# Mutation workshop: a minibinder for a bacterial HEPN domain

The target is a HEPN AbiU2-like domain-containing protein from bacteria.

Target sequence: MSTYITALEEYNHEDENGKSRLIYAYFGLAIYFSQVLEETFSILLWTDKIFKKKVKTNREVNEIIDVIENSKKTMGVFINEVKQSYSLTENLATDLKSILDKRNYIVHKYFKIEIQKTFTDFGKKEMLKYFGDFIDEVKRIDSELNSYYSKYTNKMGLTEQRIEEIMTEMKKEELDRINNYS

Starting binder: MSRRRRRSSAAARVARLRRLLDRPPDDPPAALFLLHQIIRLLAYDEFSDDPEAKRRRRRRARRS

Here is the predicted structure of the unmutated complex.
């Protein structure tokens, strides 16, 4: 089921305040998915560097990850680096440029340019469709990109058991953080 | 919690992770972020001198 169809079903059961909250929610969800995509680019880049440079220590891993994650490079530069490092298909490379342009529009300009769409149900549904279509495209692109780094994550021991162990530790750390505040 | 069909590939491992995570208002992005954080932690572990990490690497090497 498309994200827009789900959003529209929710929309049709809301009062006016609820309709406005849905727009905020799907805008926020679009931003959240754009951050996921940025992390996927980061992972693609630093895993490739770690294994191609044959690093031997945590310090070297830290240095590579820090450089990439603290870079002031634009997403367009990162996309070009990913394209070169992984020999992406032309279709995927085109999709990445398109999704980057849409992300920049959502992040920087959307409400400034499109705010009049909030005046009508039709306009609000157009907003939900725009955010929903963006979310669906991000999910598709992310799924395609995951296969490119899986060779590296397999070498690092990504298993269901390790995932559960790490998740349990992450939950424990967050609960400890909360208990230290109370 | 999102309900997803089982898979027998690396994609199945990712789908299982998404099912195991606490469900935020819209699960998929939280699951993907958690997977990314787990991948980062795995990278640090792979090159760690910690004795437990070394034991895990040895077990993995014997399986391959």
């Amino acid at each position: 089921m498309s994200t827009y169809i789900t959003a529209l079903e929710e929309y049709n059961h809301e009062d006016e305040n609820g309709k406005s909250r849905l727009i905020y929610a799907y805008f926020g969800l679009a931003i959240y998915f754009s951050q996921v995509l940025e992390e996927t680019f980061s992972i693609l880049l630093w895993t490739d560097k770690i294994f191609k440079k044959k690093v031997k220590t945590n310090r070297e891993v830290n240095e590579i990850i820090d450089v990439i994650e603290n870079s002031k490079k634009t997403m367009g530069v990162f996309i070009n680096e990913v394209k070169q490092s992984y020999s992406l298909t032309e279709n995927l490379a085109t999709d990445l440029k398109s999704i980057l342009d849409k992300r920049n529009y959502i992040v920087h300009k959307y409400f400034k340019i499109e705010i009049q769409k909030t005046f009508t149900d039709f306009g609000k549904k157009e907003m939900l469709k725009y955010f929903g279509d963006f979310i669906d495209e991000v999910k598709r692109i992310d799924s395609e990109l995951n296969s490119y780094y899986s060779k590296y994550t397999n070498k690092m021991g990504l298993t269901e058991q390790r995932i559960e162990e790490i998740m349990t530790e992450m939950k424990k750390e967050e609960l400890d953080r909360i208990n230290n505040y109370s | 919690m999102s309900r997803r069909r089982r898979r027998s590939s690396a994609a199945a491992r990712v789908a299982r992770l998404r099912r195991l995570l606490d469900r935020p208002p819209d699960d998929p992005p939280a699951a993907l972020f958690l997977l990314h954080q787990i991948i980062r932690l795995l990278a640090y572990d792979e090159f760690s001198d910690d004795p437990e990490a070394k034991r895990r690497r040895r077990r993995r090497a014997r399986r391959s």

Every structure, gain, loss and tie described here is a computational estimate, not a measurement.

## Round 1: L32I + F33Y + F47L

Q: Weaker or stronger: the binder with L32I + F33Y + F47L?

A: Weaker, by prediction, so the starting binder remains the running best. All three mutations sit in helix 2. Neither the starting binder nor the variant has a dependable modelled pose, so there are no contacts to compare and the cause stays open.

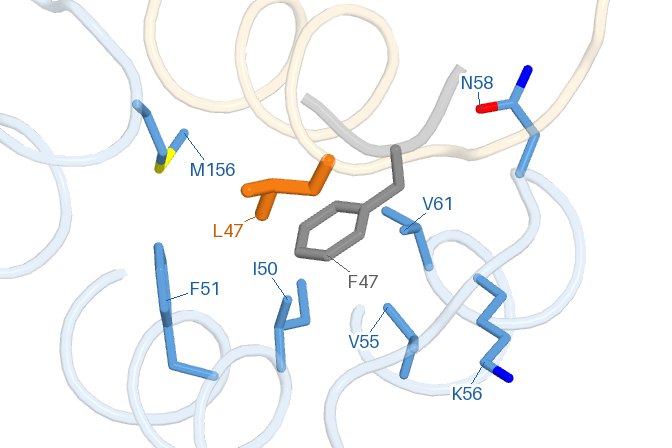
Close-up of F47L, with the old side chain in gray, the new one in orange, and target residues including Ile50, Val55, Val61 and Met156 in blue. In every panel, a dashed line is a polar contact in that particular model; the text follows the consensus of the predictions, so the two can differ.

## Round 2: S8L + A10H + L17I + H36Q

Q: If we introduce S8L + A10H + L17I + H36Q, should we expect the binder to improve?

A: Yes, improvement is expected, and all four mutations are carried forward. A trustworthy pose now appears. Leu8, in the loop before helix 1, rests on target Glu160. In helix 1, His10 hydrogen-bonds to target Asn146, while Ile17 only grazes target Ile163. In helix 2, the Gln36 side chain hydrogen-bonds to target Thr40 and to the backbone of target Val36, and lies against Glu39 and Ile43. An uncharged polar side chain plausibly suits that mixed spot, but the four mutations arrive together and share the credit.

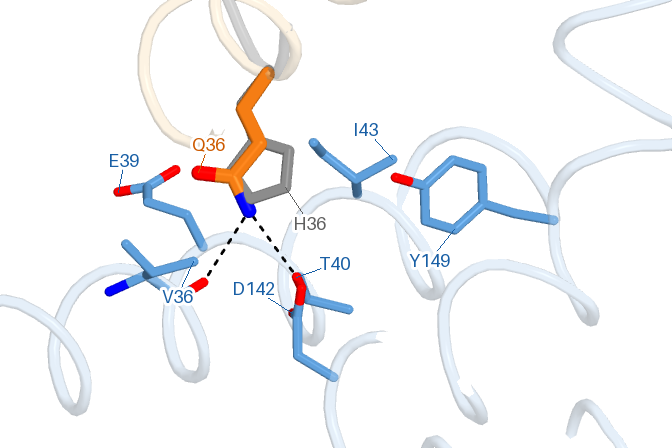
Close-up of H36Q beside target residues Val36, Glu39, Thr40 and Ile43.

## Round 3: R5L + L8N + F33L + L35D

Q: How should the R5L + L8N + F33L + L35D variant rank against the running best in binding the target?

A: Below it, by prediction; the running best stands. Before the change, Arg5 packs against target Thr159, Leu8 against Glu160, and Phe33 against Tyr32, Gln35 and Val36, while Leu35 lightly meets Leu158. The variant's pose is too uncertain to show what replaces these contacts. One inference is that polar Asn8 and charged Asp35 give up greasy surface that the leucines supplied.

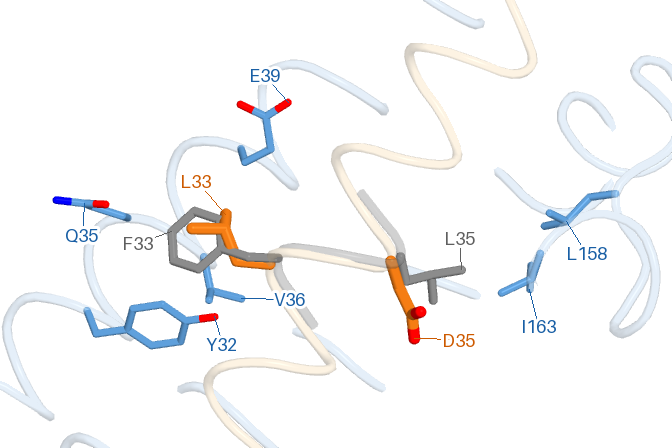
Close-up of F33L and L35D, with target residues including Tyr32, Gln35, Val36 and Leu158.

## Round 4: I39M + D45Y + E46S

Q: What is the expected binding outcome of I39M + D45Y + E46S?

A: Probably much diminished binding, so nothing is carried forward. All three positions are in helix 2. In the running best, Ile39 nestles against target Trp46, Tyr149, Thr153 and Leu158, Asp45 forms a salt bridge with target Arg162, and Glu46 lies against target Met156. The variant has no reliable pose. Tyrosine cannot replace aspartate's negative charge opposite Arg162, which may be part of the loss.

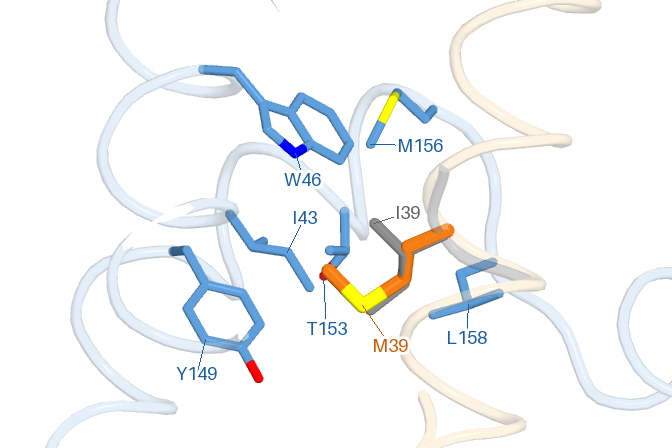
Close-up of I39M, with target residues including Trp46, Tyr149, Thr153 and Leu158.

## Round 5: L34K + Q37I + F47H + R60E

Q: Describe the change in predicted affinity resulting from L34K + Q37I + F47H + R60E.

A: Predicted affinity falls a long way, and the running best is kept. In helix 2, Leu34 packs on target Met167, Gln37 on Met170, and Phe47 among Ile50, Val55, Lys56, Thr57, Asn58 and Val61; the backbones of Phe47 and Asn58 also hydrogen-bond. In helix 3, the Arg60 side chain hydrogen-bonds to the backbone of target Lys155. The variant's contacts cannot be modelled with confidence. Histidine is more polar than phenylalanine, a likely poor match for the greasy residues around position 47, though any of the four may contribute.

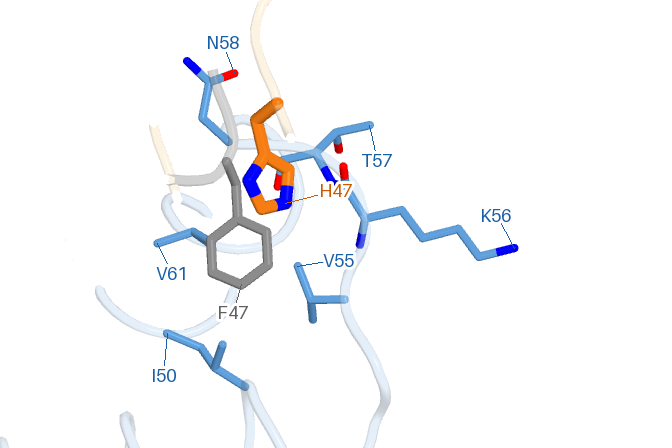
Close-up of F47H, with the variant laid onto the earlier design's pose near target residues Ile50, Val55, Asn58 and Val61.

## Round 6: Q37L + F47E

Q: Weaker or stronger: the binder with Q37L + F47E?

A: Much weaker, by prediction; neither mutation is kept. The same two helix 2 positions are at stake: Gln37 against target Met170, and Phe47 in its cluster around target Ile50, Val55 and Val61. Again the variant yields no dependable pose. Glutamate would bring a negative charge into that mostly greasy cluster, a plausible reason for the drop, although Q37L is not tested separately.

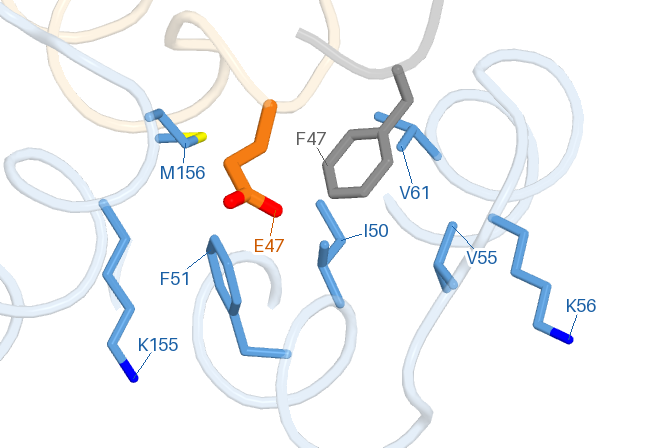
Close-up of F47E, with the variant laid onto the earlier design's pose near target residues Ile50, Phe51, Val55 and Val61.

## Round 7: L20Y + I39Y + E46M + R56Y

Q: If we introduce L20Y + I39Y + E46M + R56Y, should we expect the binder to improve?

A: No, expect a large decline; the running best is unchanged. Leu20, in helix 1, packs on target Glu164 and Met167, and its backbone hydrogen-bonds to Lys171. Ile39 contacts Trp46, Tyr149, Thr153 and Leu158, and Glu46 contacts Met156. Arg56, in helix 3, lies on target Arg162 despite their like charges. The variant's pose is unclear. Tyrosine is much larger than isoleucine and may not fit at position 39, but the mutations are not separated.

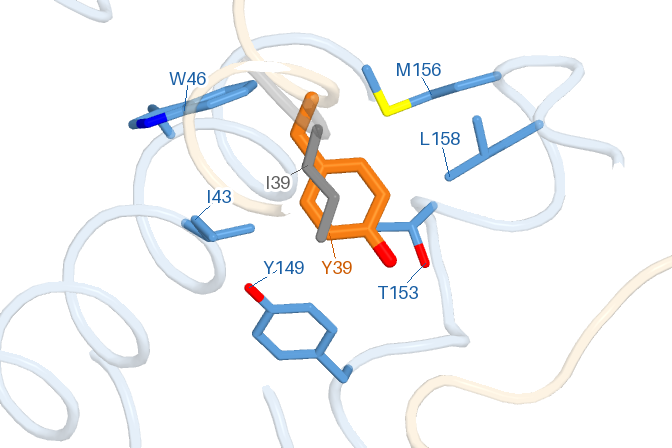
Close-up of I39Y, with target residues including Trp46, Tyr149, Thr153 and Leu158.

## Round 8: R40A + L42F + A43Y + E46D

Q: How should the R40A + L42F + A43Y + E46D variant rank against the running best in binding the target?

A: Far below it, by prediction, so all four helix 2 mutations are dropped. Arg40 had paired with target Glu69 through a salt bridge and packed on Ile65. Leu42 had touched Met156, Leu158 and Ile166; Ala43 had touched Trp46; Glu46 had touched Met156. No firm pose exists for the variant. Alanine removes the positive charge facing Glu69, one possible source of the loss among several.

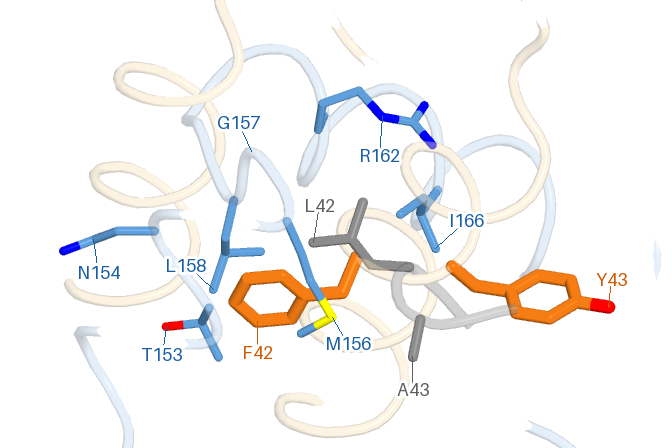
Close-up of A43Y and L42F, with the variant laid onto the earlier design's pose near target residues including Met156, Leu158, Arg162 and Ile166.

## Round 9: R13Q + Y44L

Q: What is the expected binding outcome of R13Q + Y44L?

A: Probably improved binding, and both mutations join the running best. In helix 1, Gln13 still packs on target Leu158 and Ile163 but lacks arginine's hydrogen bonds to Asn154 and to the backbone of Leu158. In helix 2, Leu44 keeps its contact with target Val61 and Asn62 but gives up tyrosine's hydrogen bond to Asn62 and its packing on Ile65. Nearby, the binder's Ala43 now meets Met156. More contacts vanish than appear, so they don't explain the gain.

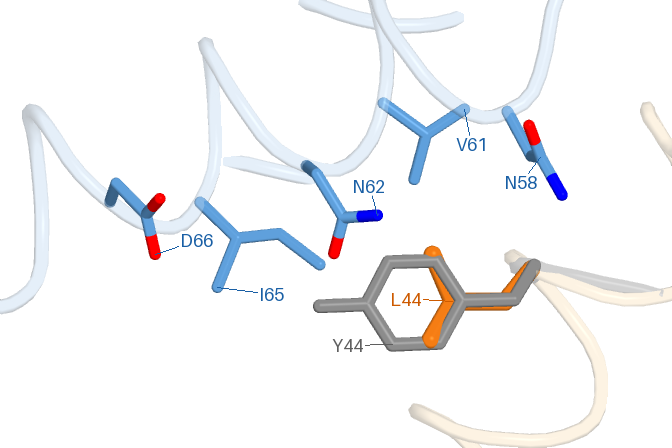
Close-up of Y44L, with target residues including Asn58, Val61, Asn62 and Ile65.

## Round 10: R5D + L32Y + F33R

Q: Describe the change in predicted affinity resulting from R5D + L32Y + F33R.

A: Predicted affinity rises, and the three mutations are carried forward. Arg5, in the first loop, had only brushed target Thr159 and Gln161; Asp5 has no lasting contact. At the start of helix 2, Tyr32 reaches target Phe33, Val36 and Lys139, where leucine met only Val36. Arg33 packs on target Tyr32, Val36 and Glu39, and the backbone of the binder's Pro29 gains a hydrogen bond to target Tyr32. Arginine's positive charge near Glu39 may help, though the gain belongs to the set.

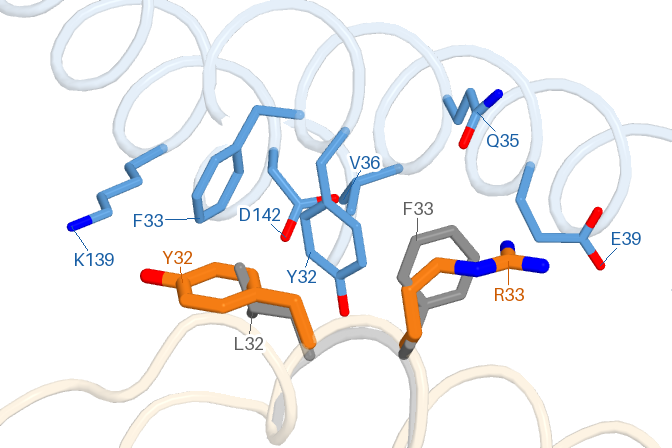
Close-up of F33R and L32Y, with target residues including Tyr32, Phe33, Val36, Glu39 and Lys139.

## Round 11: H10F + Q13I + R16H + R56F

Q: Weaker or stronger: the binder with H10F + Q13I + R16H + R56F?

A: Weaker, by prediction, and the running best holds. In helix 1, Phe10 keeps target Asn146 and adds Ser143. Ile13 touches Leu158 and Ile163 only lightly, where glutamine packed on Ile163. His16 swaps arginine's salt bridge with Glu164 for a hydrogen bond, and also contacts Glu160. In helix 3, Phe56 still packs on Arg162, without the like charge. The looser fit at position 13 may matter, since isoleucine has a shorter reach than glutamine.

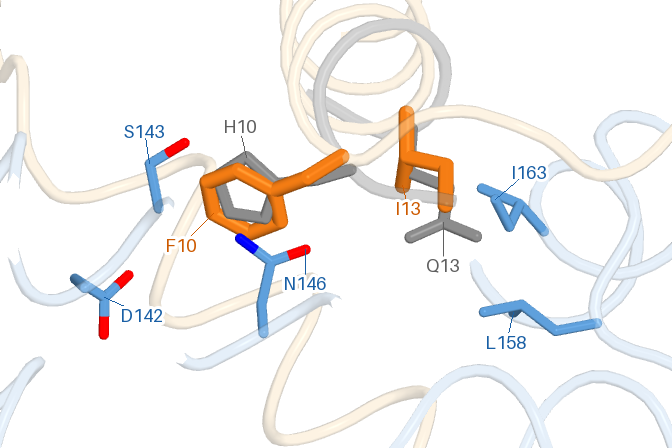
Close-up of H10F and Q13I, with target residues including Ser143, Asn146, Leu158 and Ile163.

## Round 12: L8Y + L20E + A30Y + I38M

Q: If we introduce L8Y + L20E + A30Y + I38M, should we expect the binder to improve?

A: No, expect no meaningful change; the running best stays in place. Tyr8 leaves target Glu160 and grazes Asn154. Glu20 loses leucine's packing on Glu164 and Met167 and the backbone hydrogen bond to Lys171, and puts a like charge near Glu164. In helix 2, Tyr30 touches target Tyr32 as faintly as alanine did, while Met38 keeps Ile163, Ile166 and Met167. Methionine is also greasy, which may be why it serves at position 38.

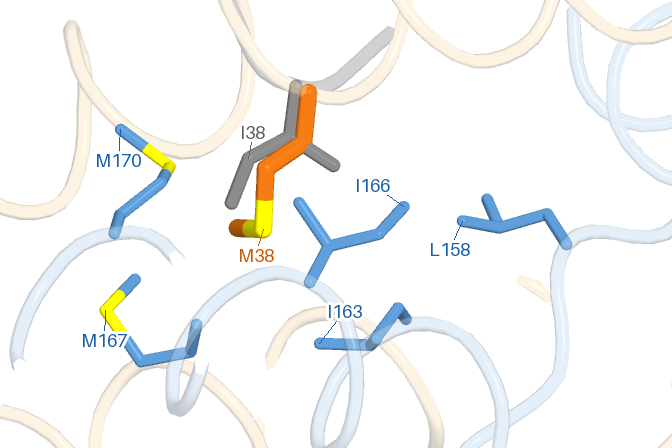
Close-up of I38M, with target residues including Ile163, Ile166 and Met167.

## Round 13: R16L + Y32W + L34M + L44F

Q: How should the R16L + Y32W + L34M + L44F variant rank against the running best in binding the target?

A: Far below it, by prediction; none of the four is kept. Arg16 had a salt bridge with target Glu164, Tyr32 packed on Phe33, Val36 and Lys139, Leu34 on Met167, and Leu44 on Val61 and Asn62. The variant's pose is not reliable enough to trace these. Tryptophan and phenylalanine are bulkier than the side chains they replace, so crowding is one possibility.

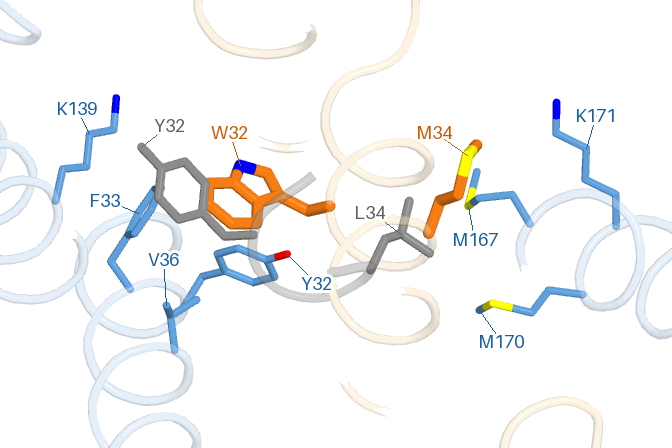
Close-up of Y32W and L34M, with the variant laid onto the earlier design's pose near target residues including Phe33, Val36, Lys139 and Met167.

## Round 14: A12G + L41E

Q: What is the expected binding outcome of A12G + L41E?

A: Probably improved binding, and both mutations are carried forward. Position 12, in helix 1, has no steady target contact before or after. In helix 2, Glu41 still packs on target Ile166 but lets go of Met170. Nothing in these contacts accounts for the gain, and the pair is not split.

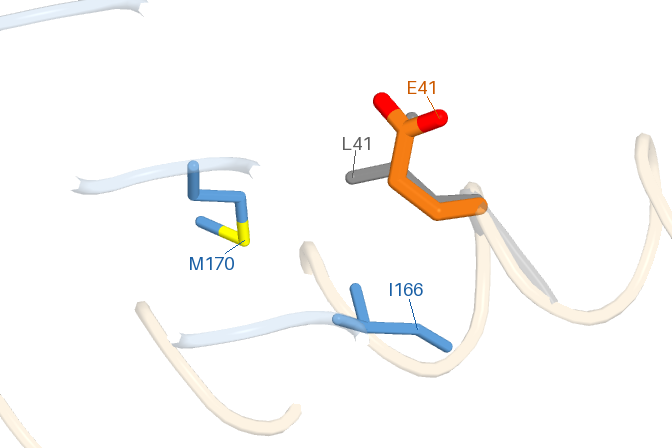
Close-up of L41E beside target residues Ile166 and Met170.

## Round 15: R7P + R16V + Q37R + R55E

Q: Describe the change in predicted affinity resulting from R7P + R16V + Q37R + R55E.

A: Predicted affinity rises, and all four mutations join the running best. In the first loop, Pro7 only skims target Asn154, losing arginine's hydrogen bond to that residue's backbone and its packing on Thr159. Val16 packs on Glu160 and Ile163 but gives up salt bridges with Glu160 and Glu164. Arg37 stays on Met170, and position 55, in helix 3, touches nothing steadily. Elsewhere, the binder's Arg19 gains a salt bridge with Glu160 and Gln13 a hydrogen bond to Asn146. A backbone pairing with Glu160 passes from Arg6 to Arg4, while Arg6 loses its salt bridge there and Leu42 its contact with Met156. Arg19 may partly replace the charge lost at position 16.

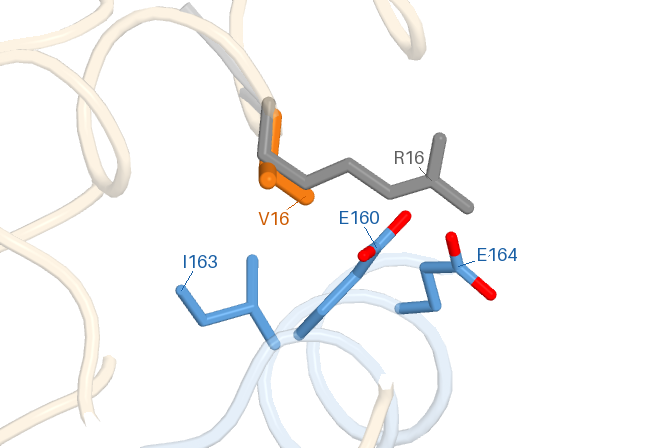
Close-up of R16V beside target residues Glu160, Ile163 and Glu164.

## Round 16: P24D + E52A + R63A

Q: Weaker or stronger: the binder with P24D + E52A + R63A?

A: Much weaker, by prediction, so the running best remains. Pro24 is in the loop between helices 1 and 2; Glu52 and Arg63 are in helix 3. None has a steady target contact before or after, and the only listed loss is the binder's Arg4 packing on target Gln161. That hardly explains so large a drop. Proline is rigid, so losing it might disturb the binder's own fold, but this is a guess.

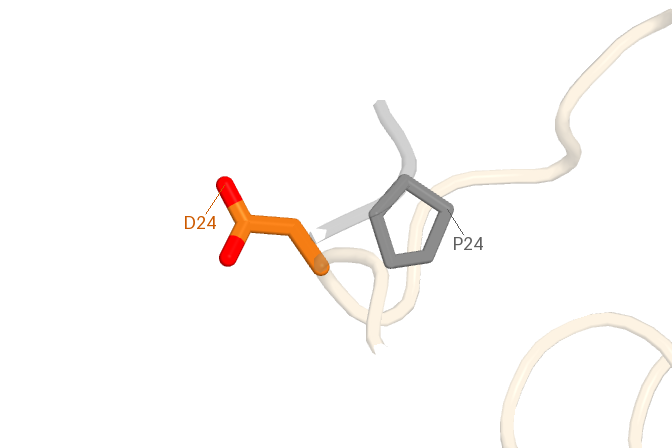
Close-up of P24D, with the old binder laid onto the new pose and no target residue close enough to be drawn.

## Round 17: S9T + R63A

Q: If we introduce S9T + R63A, should we expect the binder to improve?

A: No, expect no meaningful change; the running best is retained. Neither Thr9, in the first loop, nor Ala63 touches the target steadily. Ala43 gains contact with target Met156, while Gln13 loses its hydrogen bond to Asn146. Serine and threonine are chemically similar, which fits the tie. R63A also appears in the previous round, so it looks an unlikely sole cause of that decline.

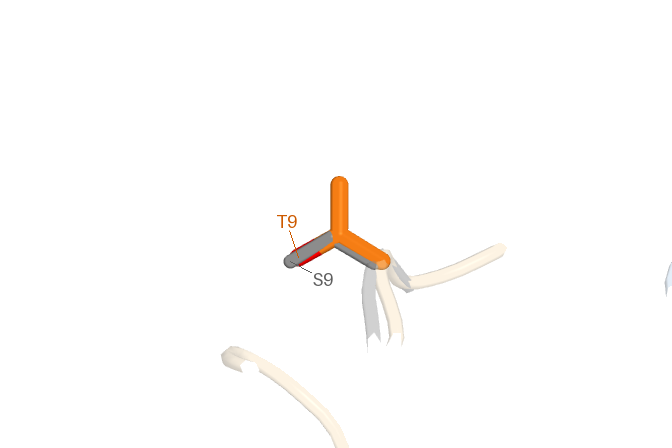
Close-up of S9T, with no target residue close enough to be drawn.

## The final design

The overall best is the running best from Round 15, predicted to bind far better than the starting binder.

Final binder: MSRRDRPLSHAGQVAVIRRLLDRPPDDPPAAYRLLQRIIRELALDEFSDDPEAKERRRRRARRS

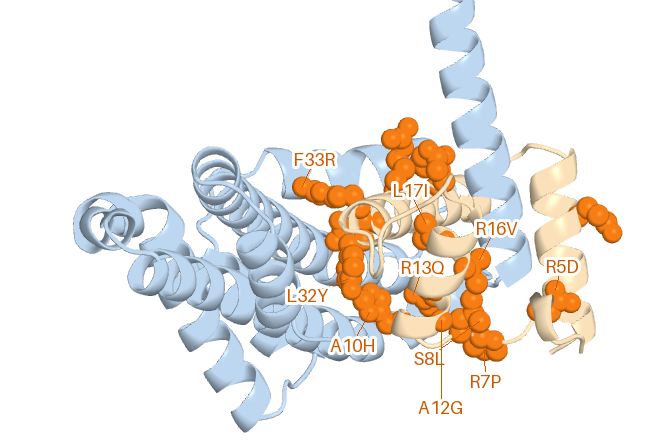
The whole final complex, with the target in pale blue, the binder in pale orange, and side chains that differ from the start as orange spheres.

## What this target wants from a binder

The predictions favor a helix 2 with a greasy face. Phe47 sits among target Ile50, Val55 and Val61, and leucine, histidine and glutamate there all came in weaker sets. Ile39 faces Trp46, Tyr149 and Leu158; methionine and tyrosine both accompanied large drops. Keep Leu34 and Leu42 greasy and Ala43 small, though no test isolates them. Position 38 seems to accept isoleucine or methionine, and leucine at 44 belongs to a better set, phenylalanine to a worse one.

Around that face, match charges: Asp45 with target Arg162, Arg40 with Glu69, Arg19 with Glu160 and Glu164, and Asp27 with Lys139. Keep Arg60 for the Lys155 backbone and Glu46 beside Met156. Tyr32, Arg33 and Gln36 suit the target's Val36 to Thr40 stretch, and Gln13 and Val16 suit the helix 1 side, all on evidence from grouped mutations.

Avoid charge in the Phe47 cluster, and be wary of added bulk at 39 and 43. Take care even away from the interface: changing Pro24 and Glu52 together, alongside Arg63, carried a large predicted cost that contacts do not explain.